# Side-chain swaps in a minibinder against an aspartyl/asparaginyl/proline hydroxylase domain

The target is an aspartyl/asparaginyl/proline hydroxylase domain-containing protein, or possibly one domain of it.

Target sequence: MSHIKLLWRGLNVQPMRAALAQHPELWDQQTGRTAAEDSPHHGLSDIWARYADPQTMREDGSHDSIWYPPADVLPVRDIVFPLMAGVRGERLGGVLITRIKPGQICKPHTDPGWHARHYDKYAVQIAAAPEQAFHFEGEKLVTVPGDIYWFDNSFTHWVTNESDTDRITMIVCIKTERK

Starting minibinder: SLAGNFSPLSREEFVRLAVRYHREDGISIEEAIRLYISILPDGTTPEDLAEIRAELERLIAER

The site spans a target helix bearing F81, P82, M84 and A85, a nonpolar patch around W8 and I148, and the charged residues R50, R88, E90 and R91. The 63-residue binder meets it mainly through an N-terminal loop and two helices.

All structures and outcomes come from computational prediction and may not reflect real binding. Each design is made from, and compared with, the best so far, called the reference. Swaps always refer to the binder.

## Design 1: E13Q

Binder E13, in helix 1, forms a salt bridge with target R88. The E13Q variant's predicted engagement with the target fades sharply. No reliable pose emerges. Glutamine keeps roughly the same shape, so the lost charge is a plausible cause.

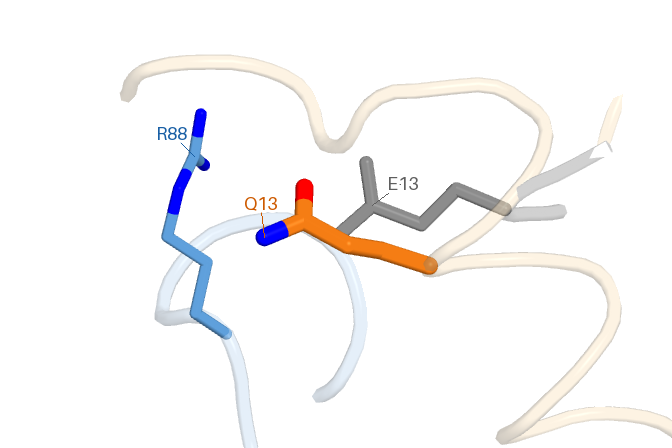
E13Q beside target R88, with the old side chain gray, the new one orange and the target blue. These views use one predicted model apiece and draw its polar contacts as dashes; some don't hold up in repeat predictions, and the text doesn't count them.

## Design 2: L2F/Y21W

Binder loop residue L2 touches target L6, W8 and R9; Y21, in helix 1, rests on target F81 and M84 and hydrogen-bonds to the G89 backbone. Against the reference, L2F/Y21W wins on predicted binding and is carried forward.

F2 meets target W8, L11, P82, L83 and I148, while W21 covers M84 and A85 and keeps the G89 bond. Larger rings may fill these nonpolar surfaces better, although neither swap is tested alone.

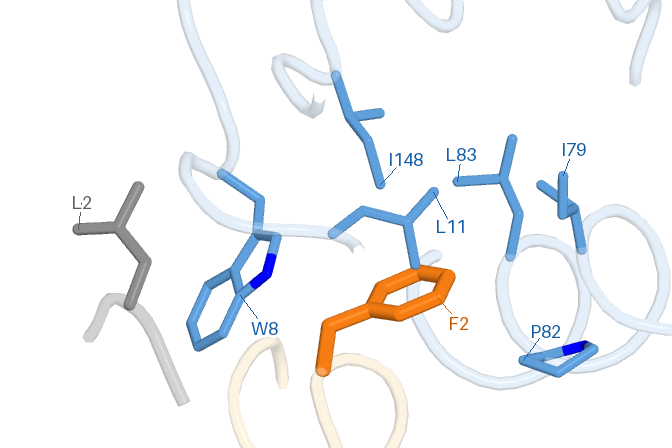
L2F with target W8, L11, I79, P82, L83 and I148, the old binder superimposed on the new pose.

## Design 3: E13F

This swap replaces the binder glutamate that initially pairs with target R88. The predicted affinity of E13F is severely compromised. The binder again cannot be placed reliably. Since polar and aromatic replacements fare alike, the carboxylate probably matters.

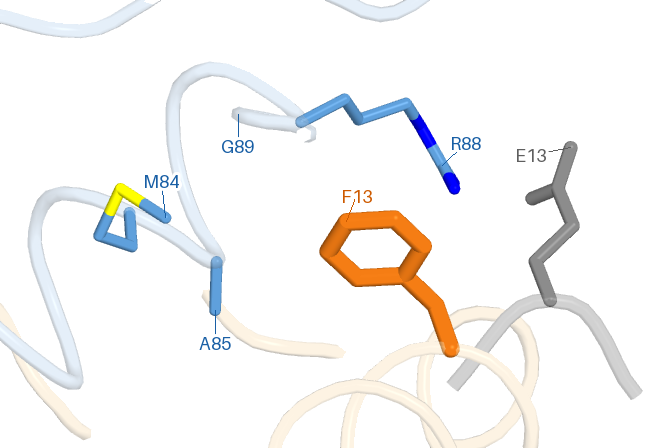
E13F with target M84, A85, R88 and G89.

## Design 4: F6I/L17D

Binder loop residue F6 lies against target L7, W8, G86 and V87; L17, in helix 1, grazes target R88, G89 and E90. The variant is expected to bind about as strongly, and the reference stands.

I6 only brushes the target, and D17 has no stable partner. Binder F2 shifts onto target G86 and V87, perhaps compensating for the missing ring.

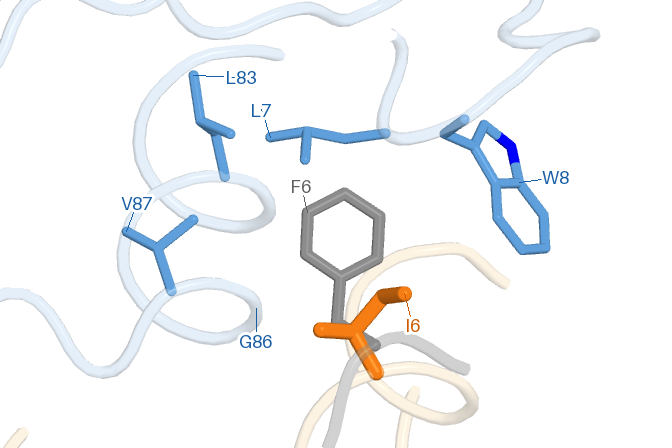
F6I with target L7, W8, L83, G86 and V87.

## Design 5: L9I/I27L

In the binder's loops, L9 contacts target A85 and R88, and I27 contacts target F81. The computed binding call for L9I/I27L is a gain, making it the reference.

I9 retains only R88, and L27 stays on F81. Elsewhere, binder S7 regains a backbone hydrogen bond to target R88, L17 settles against that arginine, and E24 leans on target R91. Altered branching may seat the binder better, but the swaps cannot be credited separately.

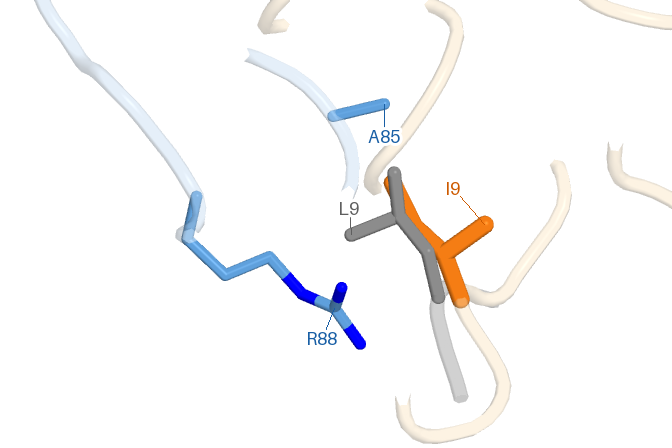
L9I with target A85 and R88.

## Design 6: N5F/D25K

Binder loop residue N5 touches target W8. D25, in helix 1, forms salt bridges with target R50 and R91, hydrogen-bonds to W67 and the L92 backbone, and contacts F81. The variant's modelled engagement falls steeply.

K25 keeps only its backbone bond to W67, probably because the arginines repel lysine. F5 reaches target W8, L83 and I148, but binder F2 loses W8 and L83, so competition between the rings may contribute.

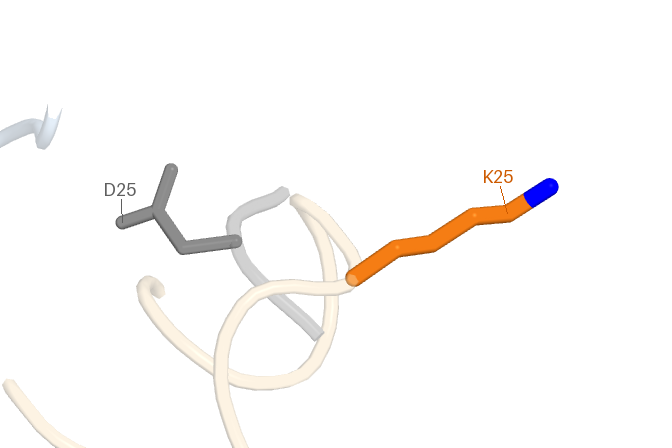
D25K, the old binder superimposed on the new pose, with no target residue near enough to draw.

## Design 7: E24H

Binder E24, in helix 1, lies against target R91 and forms a salt bridge with it. E24H beats the reference on predicted binding and replaces it.

H24 still touches R91, and its backbone hydrogen-bonds to target R50. Histidine may position this part of the helix well enough to outweigh the lost ion pair.

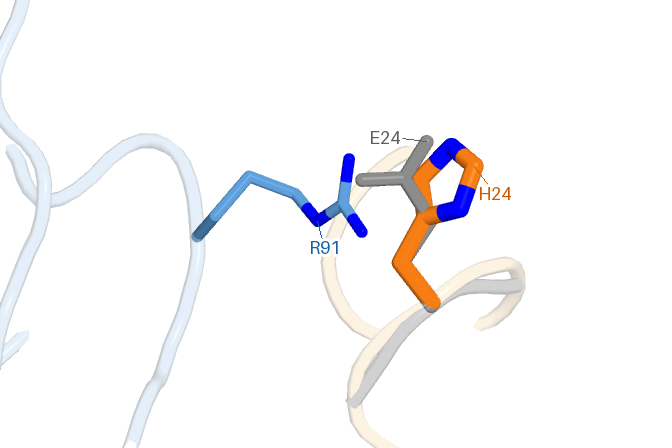
E24H with target R91.

## Design 8: A3L

Binder loop residue A3 touches target P82. Predicted affinity for A3L is essentially unaltered, and alanine stays.

L3 adds target W8 and L83, while binder F6 loses L83. The larger side chain may merely redistribute packing within the loop.

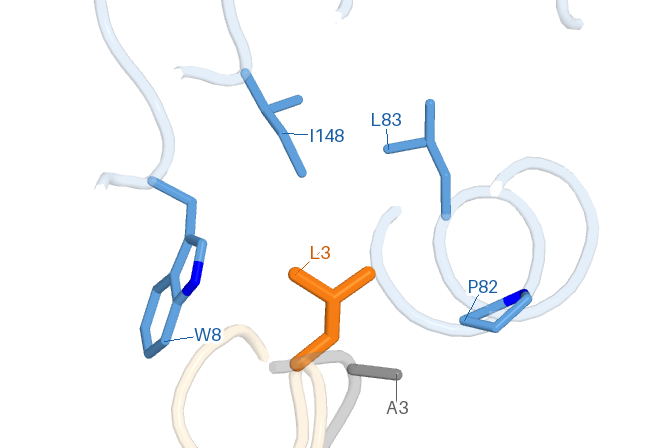
A3L with target W8, P82, L83 and I148.

## Design 9: F2Y/D25F

Binder F2 occupies the patch around target W8 and I148, while D25 pairs with target R50 and R91. The variant is predicted to bind less strongly.

Y2 only skims W8, perhaps because its hydroxyl suits the nonpolar patch poorly. F25 preserves packing but loses both salt bridges and the bond to the target L92 backbone. Binder E13 also loses its bridge to target R88. Either swap could be responsible.

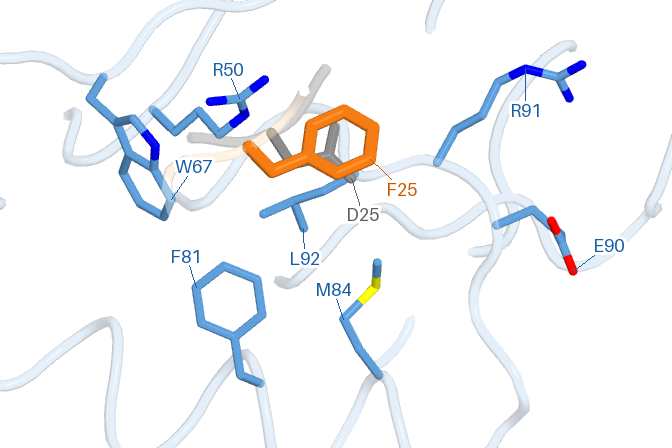
D25F with target R50, W67, F81, M84, E90, R91 and L92.

## Design 10: H24E/L27M

Binder H24 contacts target R50 and R91, and L27 rests on target F81. The computed binding call for H24E/L27M is a loss.

E24 recovers the R91 salt bridge but gives up the backbone bond to R50, while M27 remains on F81. Reversing design 7 probably contributes, though methionine's share is unknown.

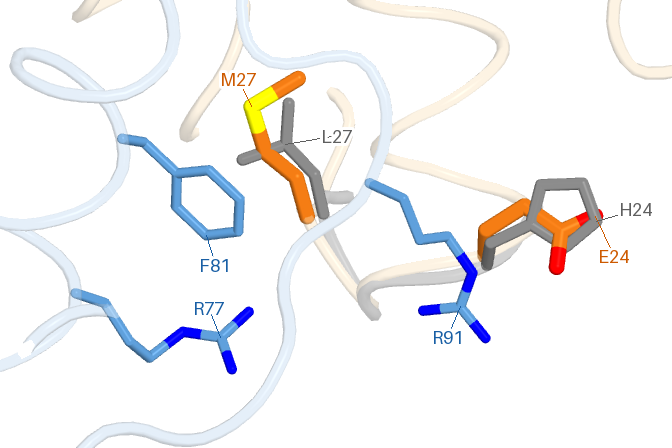
H24E/L27M with target R77, F81 and R91.

## Design 11: F6L/W21R

Binder F6 touches target L7, W8, L83, G86 and V87; W21 covers target F81, M84 and A85 and bonds to the G89 backbone. The variant's predicted engagement weakens greatly.

There is no dependable pose to inspect. W21R plausibly costs most, since it brings charge to a nonpolar surface and design 4 tolerates an aliphatic residue at position 6, but it is not tested alone.

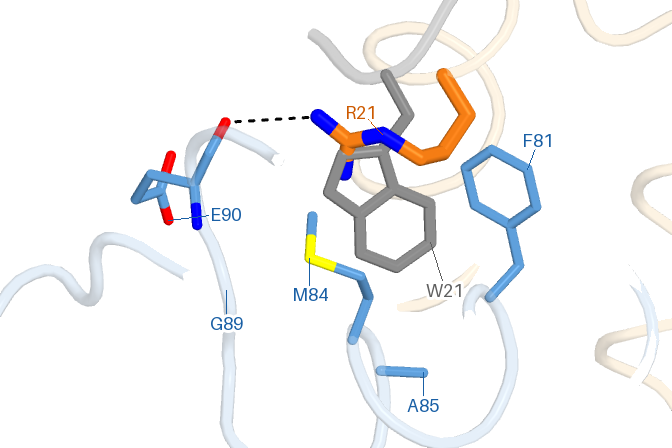
W21R with target F81, M84, A85, G89 and E90.

## Design 12: F2M/L17V

Binder F2 contacts target W8, L11, P82, L83 and I148, and L17 lies along target R88 and E90. Against the reference, F2M/L17V loses on predicted binding.

M2 no longer reaches L11, V17 makes no lasting contact, and binder S7 loses a hydrogen bond to target R88. The smaller side chains may jointly loosen the fit.

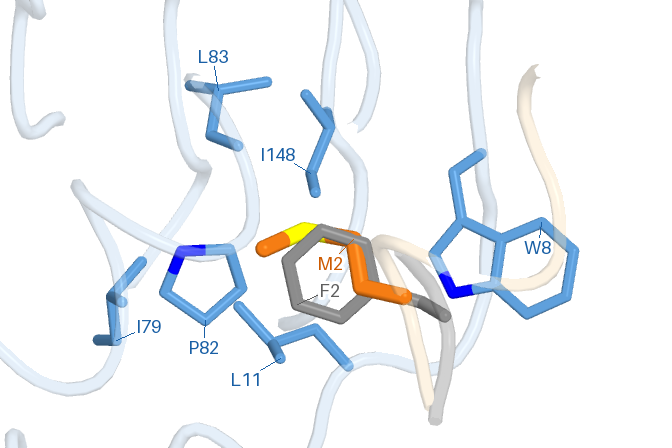
F2M with target W8, L11, I79, P82, L83 and I148.

## Design 13: N5Q/S38L

Binder N5 touches target W8, whereas S38, in helix 2, has no consistent target partner. Predicted affinity for N5Q/S38L is improved, and it becomes the reference.

Q5 keeps W8 and hydrogen-bonds to the target R9 backbone. L38 reaches target P82 as binder F2 and A3 leave it, and F2 gains target R9 and G10. Added reach at either position could explain the gain.

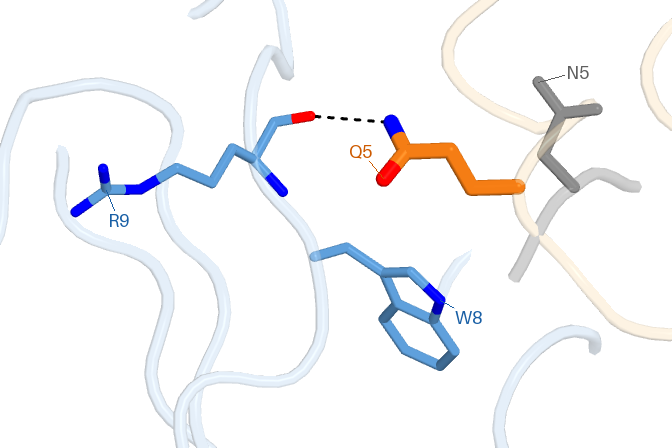
N5Q with target W8 and R9.

## Design 14: F6L/S7E

Binder F6 contacts target W8, P82 and G86, and its loop neighbour S7 hydrogen-bonds to target R88 through both backbone and side chain. The variant is expected to bind about as strongly and is not adopted.

L6 retains W8 and G86, and E7 keeps only the backbone bond. Binder F2 moves onto target P82 and L83, possibly offsetting these losses.

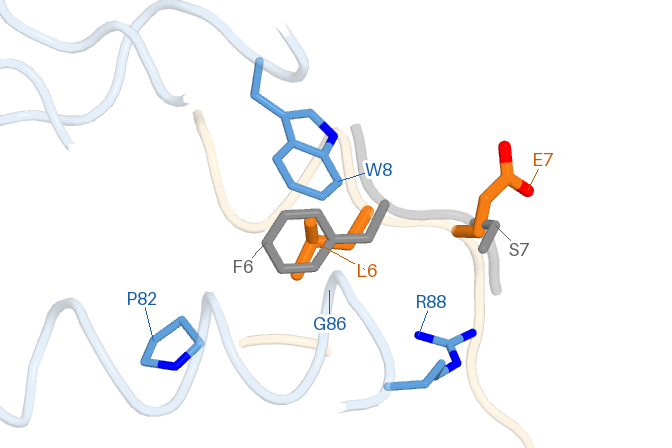
F6L/S7E with target W8, P82, G86 and R88.

## Design 15: S7E/Y36W

Binder S7 hydrogen-bonds to target R88, while Y36, in helix 2, makes no persistent target contact. The computed binding call for S7E/Y36W is a loss.

E7 again keeps only the backbone bond, and W36 finds no stable partner. Binder Q5 loses its bond to target R9, although E13 regains its bridge to target R88. These mixed changes do not clearly explain the result.

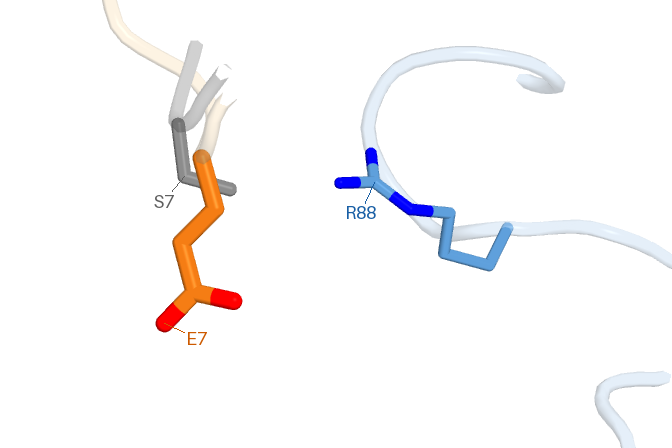
S7E with target R88.

## Final design: L2F/N5Q/L9I/Y21W/E24H/I27L/S38L

Design 13 is the best overall, with a confidently modelled interface and far better predicted binding than the start.

Final sequence: SFAGQFSPISREEFVRLAVRWHRHDGLSIEEAIRLYILILPDGTTPEDLAEIRAELERLIAER

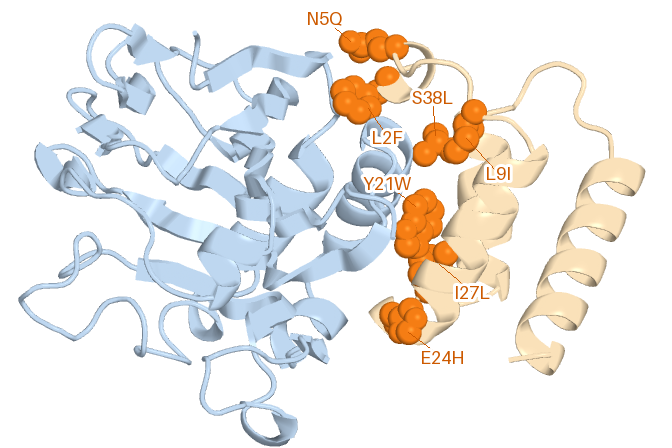
The final complex, with the target pale blue, the binder pale orange and side chains that differ from the start as orange spheres.

## What the target wants from a binder

Over the nonpolar surfaces, the predictions favor binder F2 on the target W8/L11/I148 patch and binder W21 on target F81, M84 and A85. They also favor aliphatic binder residues at 9, 27 and 38, and a glutamine at 5 that reaches the target backbone. All of these arrive in paired swaps, so individual contributions remain uncertain. Binder positions 3 and 6 appear more permissive, accepting leucine without a net gain.

Near the target's arginines, the predictions favor specifically placed acids. Binder D25 pairs with target R50 and R91, yet histidine outperforms glutamate at neighbouring position 24. Keeping binder E13 is also favored, although in the final model it lies near target E90 without its R88 salt bridge, so that bridge may not be the whole explanation.

The predictions argue most strongly against neutralizing binder position 13 and against variants with positive charge at 21 or 25. Variants that replace binder F2 with tyrosine or methionine also fare worse, though each carries a second swap.